A nanobody against a Caldicellulosiruptor TPR protein, substitution by substitution

The starting design is a 125-residue nanobody (VHH) that sits against a mostly helical surface of its target, a tetratricopeptide TPR_1 repeat-containing protein from Caldicellulosiruptor. All structures and outcomes here come from computation, and none from experiment.

Target sequence: MAEWWEIKLNPKKLKKMIETKLEEIKNDERYGIMDNFAFIAAGRYYMYLGDFEEGKKYILKAIEVKKKDIDTFIKECGYESEAVAINKVRLAKMYRWVGEMDKLKQECLEAANIFRKIYEEEKKTDSVLVLYPDSSRDFYVAWSAAEYYLGNYQMAVDVEKIYAKNTFGIVSSGLAEYILKKDVQALKNQIKILVEGIIEFKCAPNYDTNVYDPWHWYEEAKKIAGLPGIFSLFDLSPPLLPIW

Starting nanobody: QVQLQESGGGLVQAGGSLRLSCTTSGFTPSDVIDSWFRQAPGEEREFVGAIDSSGYTTDYADSVEGRFTISRDNAKNTFYLQMNSLKTEDTAVYYCARNFGDFGRARFPSAVHVWGQGTQVTVSS

Backbone model:
């Protein structure tokens, strides 16, 4: 029987999904393409299958691709651009999956500084970012995630207030709020919502480039709560808000 | 540097179909947002639709939803606009575009980072 917070994945389906992603990787290599989606998906599938050494190898490949992506974004858009900041958060999430916590925090710090600067400048001109925050979901969700990982919990909450006028809340902002208020029941409810949503919409444990990544935040919420999961394999820090 | 090149434009009868292609060259990062815009004579560029690099997320202008479909083939560094049930008001120069930032901002021409050269689509009655 699975616990209320637990999602059990079928090992036969996972193996099939891995085979599909390995075939995609092989085909991409024939054309000289290094697509990090396939690497992340294969890596996460291996981790859920219990093969953490193989899973980590694929996530490390995705990290190297994303670093090159960011170099390109710097050349095309400049260092202090939303493209660079959003993708630094995507890179930070990959570091989370391999336990590189110092590198995660470094990327989040750099990203947060860029987000703060862009927001303050764009506020002066009533830009699309400010006037239509629901058209800037990736910006605000990534900004909240960066502040969350830096331990800037009040700032993560404040980012949601800017964004969420007519939208669903940001998971990292919610987690930040629960930590600040020591609200164990709200954390339990968040985990239930993530579990129910993953099951109802049949979300695979793969990469979600929209910065809302329910498997990532499900694992993060479990880590905060002191529940077993992927992140406790690489991050031995004590739970921030144990539910037990 | 990243470059975008459209192809597949031409003349087509109303009610017909046409498929546009946009081929990317140079180093192509993952996590890009690819889009189509169009511009009729004397008008500003109009958003047609966008797709993220995973293919998971798409968005369409109301005027084309249900008739046009954006897709991508990352192995060929190409994304597509399949245009069905074409109308004379679809006549325009079509541009592919790439945004390295936020998906929601991809519908605004001011947020586009890289433009293609454009391809003419003419729909005759």
């Amino acid at each position: 029987m699975a616990e209320w917070w637990e999602i059990k994945l079928n090992p036969k389906k996972l193996k099939k999904m891995i085979e599909t992603k390995l075939e995609e990787i092989k085909n991409d290599e024939r054309y000289g393409i290094m697509d990090n989606f396939a690497f992340i998906a294969a890596g996460r599938y291996y981790m859920y299958l219990g093969d953490f050494e193989e899973g980590k190898k694929y996530i490390l490949k995705a990290i190297e691709v994303k670093k090159k992506d960011i170099d390109t974004f710097i050349k095309e858009c400049g260092y202090e651009s939303e493209a660079v900041a959003i993708n630094k958060v995507r890179l930070a999430k990959m570091y989370r999956w391999v336990g590189e916590m110092d590198k995660l925090k470094q990327e989040c710090l750099e990203a947060a500084n860029i987000f703060r600067k862009i927001y303050e400048e764009e506020k002066k001109t009533d830009s699309v970012l400010v006037l239509y925050p629901d058209s800037s979901r990736d910006f605000y969700v990534a900004w909240s995630a960066a502040e969350y990982y830096l331990g800037n919990y009040q700032m993560a909450v404040d980012v949601e207030k800017i964004y969420a006028k007519n939208t669903f809340g940001i998971v990292s902002s919610g987690l930040a709020e629960y930590i600040l208020k020591k609200d164990v029941q709200a954390l339990k409810n968040q985990i239930k919502i993530l579990v129910e949503g993953i099951i109802e919409f049949k979300c695979a444990p793969n990469y979600d480039t929209n910065v809302y990544d329910p498997w990532h935040w499900y694992e993060e919420a479990k880590k905060i709560a002191g529940l077993p999961g992927i992140f406790s394999l690489f991050d031995l820090s004590p739970p921030l808000l144990p539910i037990w | 540097q990243v470059q975008l090149q459209e192809s597949g434009g031409g003349l087509v009868q109303a009610g017909g179909s046409l498929r546009l292609s946009c081929t990317t060259s140079g180093f192509t990062p993952s996590d890009v947002i690819d889009s189509w815009f169009r511009q009729a004579p004397g008008e500003e560029r109009e958003f047609v639709g966008a797709i993220d690099s995973s293919g998971y997320t798409t968005d369409y202008a109301d005027s084309v939803e249900g008739r046009f479909t954006i897709s991508r083939d990352n192995a060929k560094n190409t994304f597509y606009l399949q245009m069905n049930s074409l109308k004379t008001e679809d006549t325009a120069v079509y541009y592919c575009a790439r945004n390295f930032g936020d998906f929601g901002r991809a519908r605004f021409p001011s947020a586009v980072h890289v433009w293609g050269q454009g391809t003419q689509v003419t729909v005759s009655s």

Residues are numbered sequentially along each chain, not by an antibody scheme. In the binder's CDR1 loop, F27 and P29 lie along the target helix bearing D69, T72 and F73, while S30 hydrogen-bonds to target D69 and D31 forms a salt bridge with target K66. In CDR2, S53 and S54 rest against target F37. CDR3 places F100 against target F73, E76 and C77, D102 beside target residues 136 to 139, and R105 in a salt bridge with target E82. Each trial modifies the best design so far, called the incumbent.

Trial 1. Put simply, D31S+G104L is predicted to make the binder hold the target far less tightly. Serine removes the charge that pairs with target K66, and leucine adds bulk where glycine only grazes target S135. The variant cannot be placed reliably on the target, so there are no new contacts to read and neither substitution can be singled out. The starting design stays.

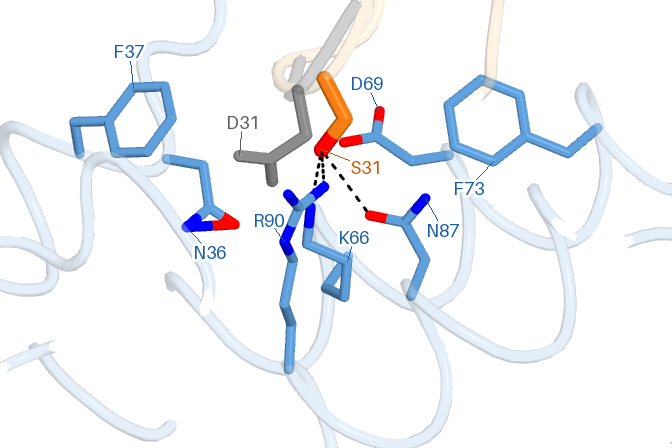
D31S is shown near target K66, D69 and R90, with the old side chain gray, the new one orange and target residues blue. Each close-up shows one of several predicted models, with close polar atoms joined by dashes; the description keeps to bonds found in a majority of the models.

Trial 2. Here F103K is examined, and predicted binding is greatly enhanced. Both residues hydrogen-bond through their backbone to target D138, and the lysine brings a like charge near target R90, normally a liability. Elsewhere, binder V2, V32 and R105 gain contacts with target E76, F73 and V128 respectively, while binder F27 leaves target T72 and binder P29 leaves target D69. The local contacts do not explain the gain, which may reflect a resettling of the whole interface. F103K is carried forward.

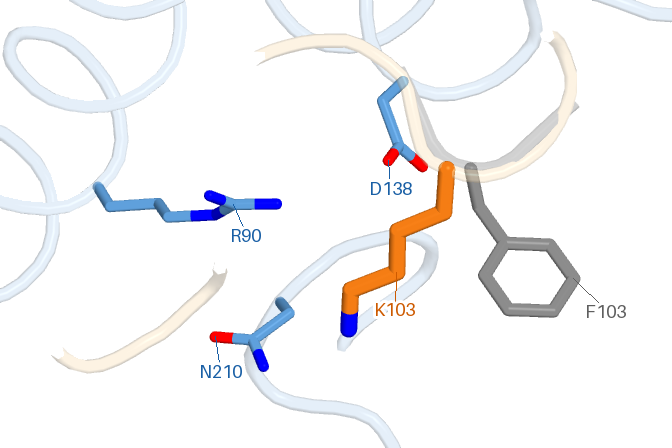
F103K is shown with target R90, D138 and N210.

Trial 3. With F100Y introduced, the computed affinity rises. Tyrosine lies against target F73, E76 and C77 just as phenylalanine does. Further along CDR3, R105 and F108 gain packing against target S136 and S135 respectively, while binder D31 loses a hydrogen bond to target N210. A ring with a hydroxyl may suit this partly polar patch, although no new hydrogen bond appears there. F100Y joins the incumbent.

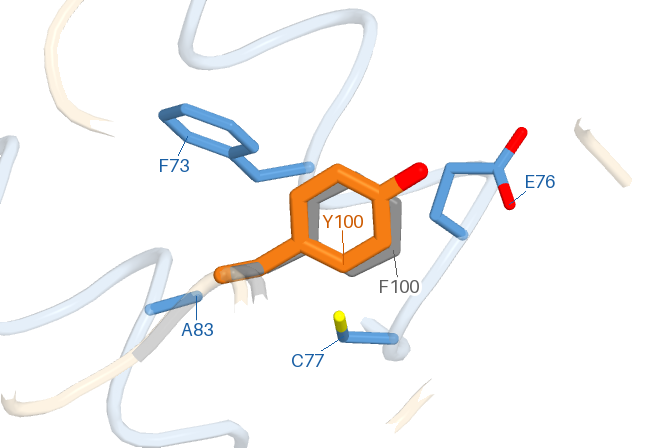
F100Y is shown with target F73, E76, C77 and A83.

Trial 4. Y100P+K103W, compared with the incumbent, is predicted to reduce affinity sharply. Proline removes the ring that covers target F73 and constrains the loop backbone. Tryptophan replaces a lysine that, in this incumbent, also hydrogen-bonds to target N210. Either could disturb CDR3, but no dependable model of the complex emerges to separate them, and both are dropped.

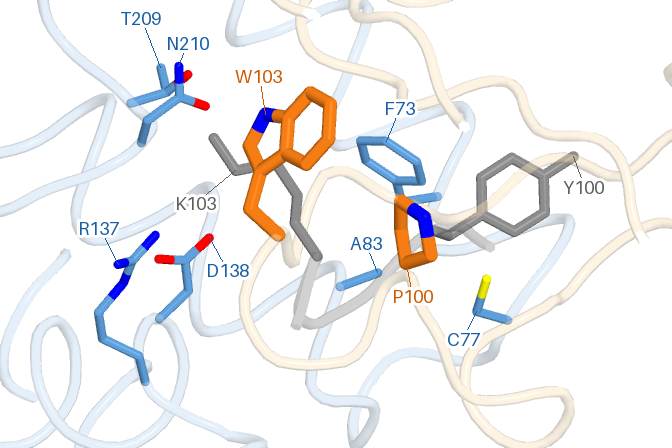
Y100P+K103W is shown with target F73, C77, D138 and N210.

Trial 5. In short, R105T is expected to leave the binder holding about as tightly as before. Threonine gives up the salt bridge to target E82 and a hydrogen bond to target S136. It keeps the packing against target V128, S135 and S136 and the backbone-to-backbone hydrogen bond with S135, and binder F108 gains contact with target Y132. The salt bridge therefore seems dispensable when the rest of this fit survives. The incumbent keeps R105.

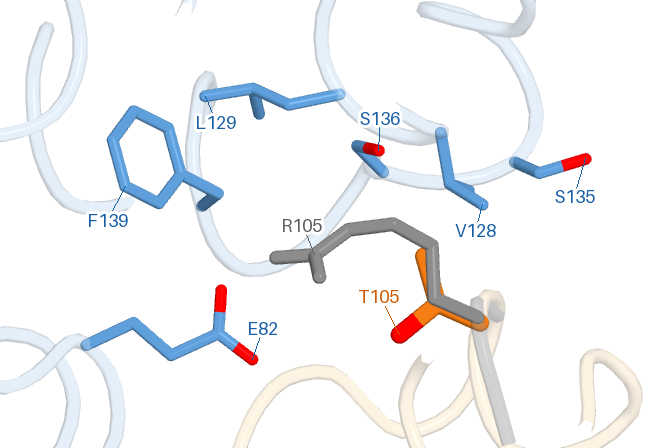
R105T is shown with target E82, V128, S135 and S136.

Trial 6. The pair examined here is S53W+Y100W, and modelled binding is greatly diminished. Where serine only brushes target F37, W53 lies against both I33 and F37. W100 keeps the tyrosine's partners and adds a backbone hydrogen bond to target N87. CDR1 shifts, however: S30 trades its hydrogen bonds with target D69 for one with target N36, and F27 replaces P29 against target T72. One or both large rings may push CDR1 out of position, so added contacts need not mean a better interface. Neither is kept.

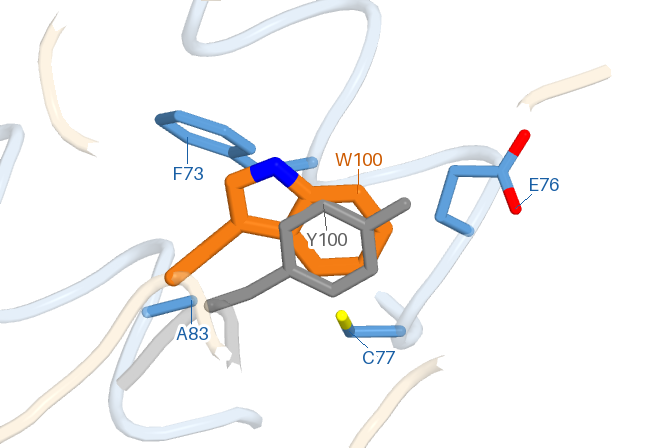
Y100W is shown with target F73, E76, C77 and A83.

Trial 7. With D31L in place, predicted affinity falls steeply. The incumbent's aspartate forms salt bridges with target K66 and R90, despite lying near the like charge of target D69. Leucine touches target F37 and R90 but can pair with neither positive charge, and a new hydrogen bond from binder S30 to target K66 does not make up the difference. Because this substitution comes alone, it is good evidence that the site prefers aspartate to a hydrophobic side chain of similar size. D31 stays.

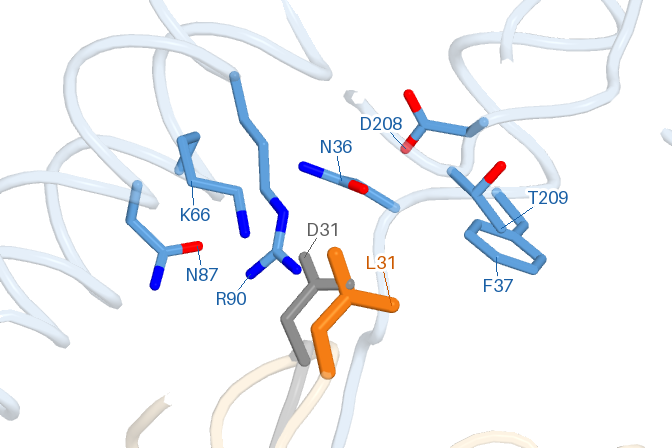
D31L is shown with target F37, K66 and R90.

Trial 8. H113A, set against the incumbent, is predicted to reduce affinity. Histidine rests against target C77, which alanine scarcely reaches, and binder R105 also loses its hydrogen bond to target S136. The histidine probably helps cover the patch it shares with binder Y100, and it is retained.

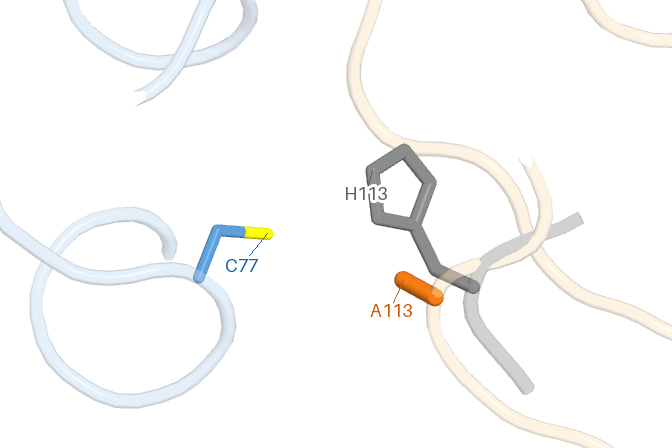
H113A is shown with target C77.

Trial 9. Put simply, R105W is expected to make the binder stick far less tightly. Arginine pairs with target E82 and fits along target V128, S135 and S136, whereas the variant has no trustworthy bound arrangement. Since threonine loses the same charge without penalty, the likelier problem is the bulk and rigidity of the indole ring. The incumbent is unchanged.

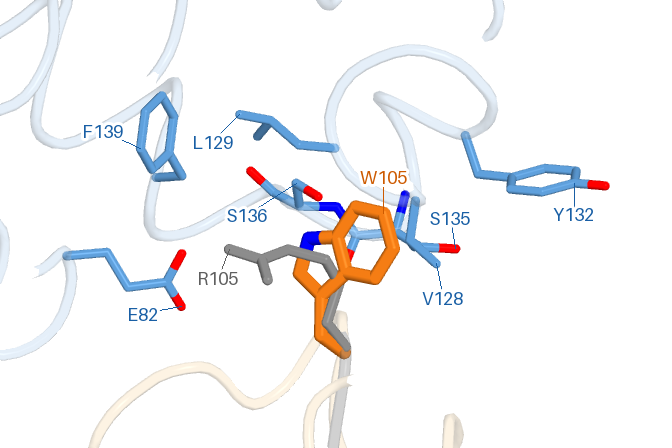
R105W is shown laid onto the earlier design's pose, with target E82, V128, S135 and S136.

Trial 10. Here D31L+Y100K is examined, and computed binding is much diminished. The pair removes both the carboxylate that bridges target K66 and R90 and the ring that lies on target F73, and the binder's position becomes uncertain. D31L is already very costly alone, so this says little about lysine at position 100. Both are set aside.

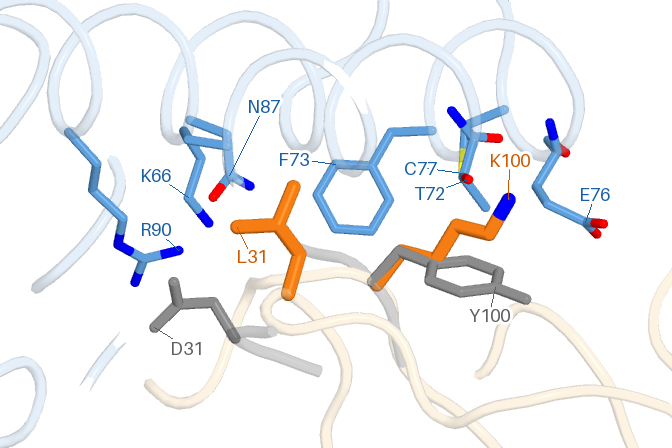
D31L+Y100K is shown laid onto the earlier design's pose, with target K66, F73, C77 and R90.

Trial 11. With P29K introduced, modelled affinity drops a long way. Proline sits against target D69, T72 and F73, while lysine turns up at a different patch, forming salt bridges with target D28 and D35 and touching I33. Binder S30 loses its backbone hydrogen bond to target D69, and even distant binder R105 leaves target V128 and pairs with target E122. This suggests that the binder shifts as a whole, and that the new salt bridges are worth less than the original seating. P29 stays.

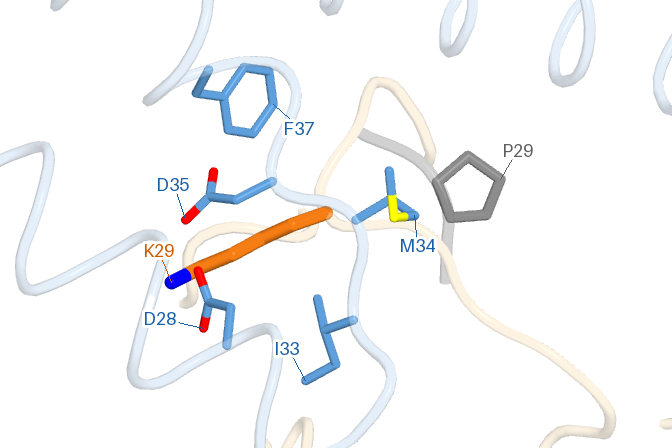
P29K is shown with the old binder laid onto the new pose, beside target D28, I33 and D35.

Trial 12. D102Y, compared with the incumbent, is predicted to weaken binding severely. The aspartate hydrogen-bonds to the backbone of target R137, D138 and F139, while its own backbone bonds to target E82. A small carboxylate is well suited to gathering neighbouring backbone NH groups, which probably outweighs the like charge of target D138. Tyrosine cannot reproduce that geometry, and no convincing complex is found for it. D102 is retained.

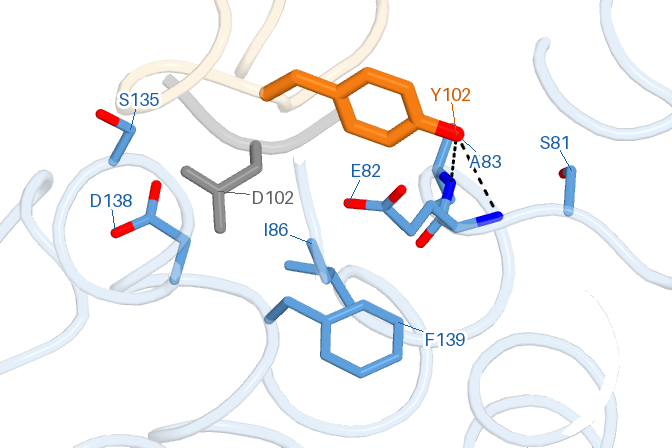
D102Y is shown with target E82, S135, D138 and F139.

Trial 13. In short, D31E+Y100V makes the predicted grip on the target far looser. Glutamate keeps the salt bridges to target K66 and R90 and also touches target F37 and T209. Valine keeps target F73 and gains A83, but gives up E76 and C77. Binder P29 loses target T72, and binder S30 loses its backbone hydrogen bond to target D69. The longer acid may displace CDR1, the missing ring may cost packing, or both. Neither substitution is kept.

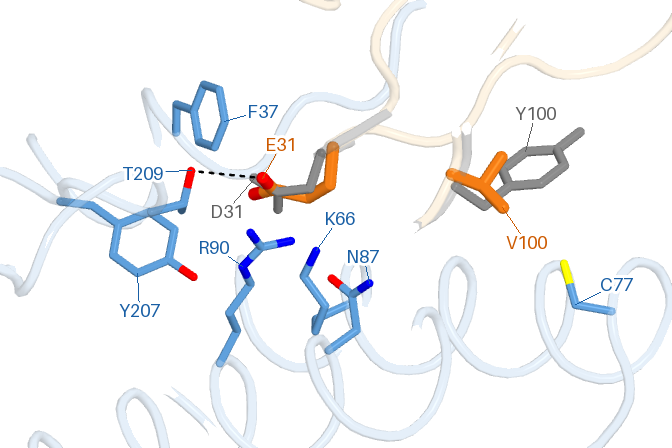
D31E+Y100V is shown with target F37, K66, C77, R90 and T209.

Trial 14. The pair examined here is S54N+R105K, and predicted binding is enhanced. Asparagine, like serine, only skims target F37. Lysine keeps the salt bridge to target E82 and the backbone hydrogen bond with target S135, and now also packs against E82, though the hydrogen bond to target S136 goes. Binder F108 gains target Y132, while binder P29 loses target T72. The contacts change more around position 105, but neither substitution is tested alone, so the credit belongs to the pair. Both enter the incumbent.

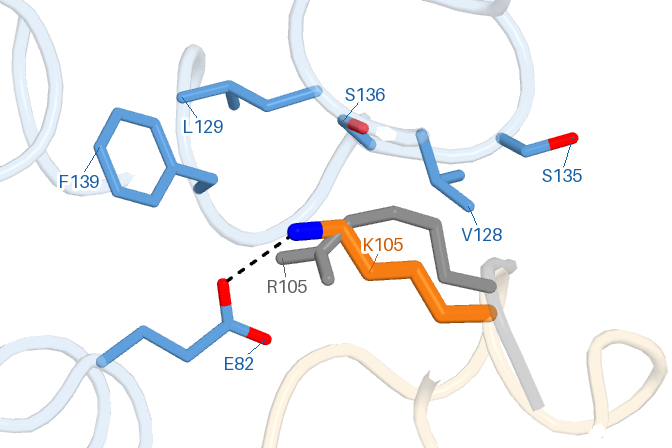
R105K is shown with target E82, V128, S135 and S136.

Trial 15. With F27Q+K105Y introduced, the computed affinity falls. Glutamine hydrogen-bonds to the backbone of target G32, which phenylalanine hardly contacts. Tyrosine adds packing against target L129 and a hydrogen bond to target S136, but loses both the E82 salt bridge and the backbone bond with S135. The tolerated threonine keeps that backbone bond, so its loss is a plausible cause, although F27Q may contribute. The incumbent stands.

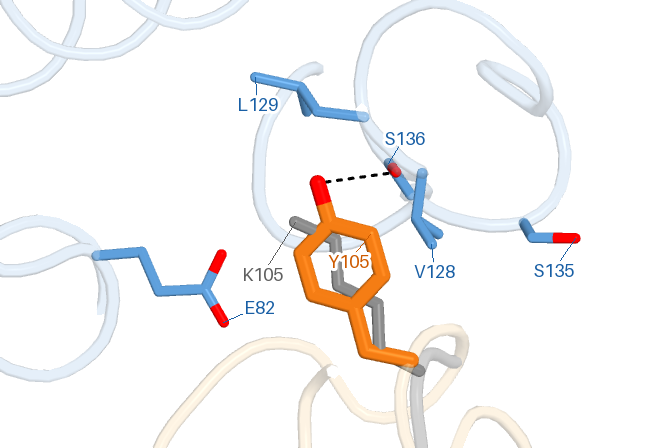
K105Y is shown with target E82, V128, L129, S135 and S136.

Trial 16. S30R+F108L, relative to the incumbent, is predicted to reduce affinity greatly. Arginine forms a salt bridge with target D35 and touches target F37, at the price of the serine's hydrogen bonds to target D69. Leucine keeps target V128 but not Y132 or S135, and binder K105 loses packing against target E82 and V128. Both loops give up contacts, so either substitution could be responsible, and neither is kept.

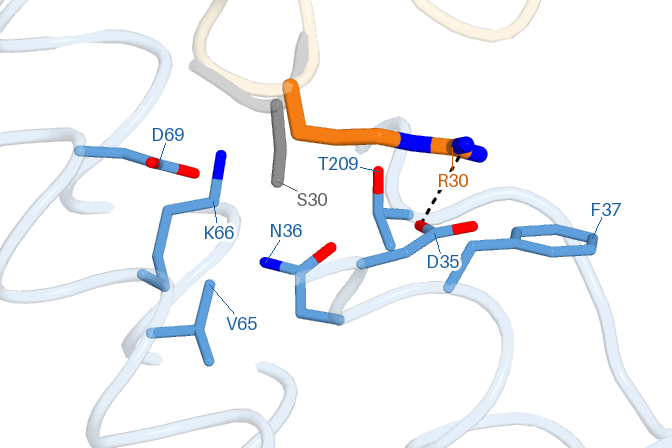
S30R is shown with target D35, N36, F37 and D69.

The best design overall is the incumbent from trial 14, which carries S54N+F100Y+F103K+R105K. It is predicted to bind far better than the starting design, and its interface is modelled with confidence.

Final nanobody: QVQLQESGGGLVQAGGSLRLSCTTSGFTPSDVIDSWFRQAPGEEREFVGAIDSNGYTTDYADSVEGRFTISRDNAKNTFYLQMNSLKTEDTAVYYCARNYGDKGKARFPSAVHVWGQGTQVTVSS

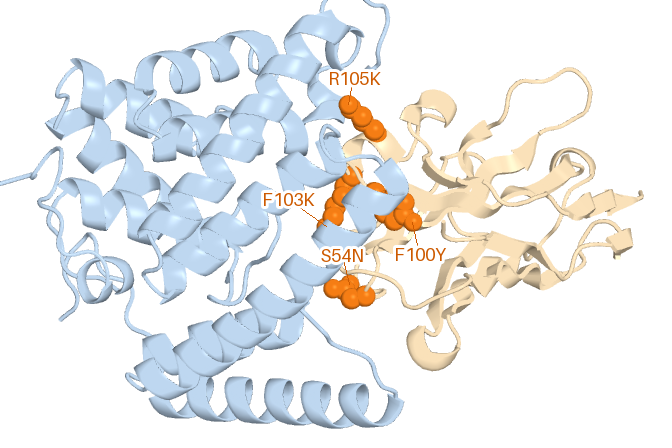
The whole final complex is shown with the target pale blue, the binder pale orange and the side chains that differ from the start as orange spheres.

The predictions favor a binder that holds this target mainly through CDR1 and CDR3. In CDR1, they favor proline at 29 against target D69 and F73, a small hydrogen-bonding residue at 30 facing target D69, and aspartate at 31 near target K66 and R90. In CDR3, they favor tyrosine at 100 on target F73, E76 and C77, supported by histidine at 113, and aspartate at 102 against the target backbone from R137 to F139. Lysine is strongly preferred to phenylalanine at 103, for reasons the contacts leave open. Position 105 accepts lysine, arginine or threonine, all of which keep the backbone bond with target S135, and an aromatic ring at 108 reaches across target V128, Y132 and S135. The evidence for positions 30 and 108 is less direct, since each changes only as part of a pair.

The predictions disfavor hydrophobic replacements for the two aspartates, large rings at 105 and trimming 113 to alanine. They also disfavor new packing or salt bridges that come at the expense of the hydrogen bonds between binder S30 and target D69.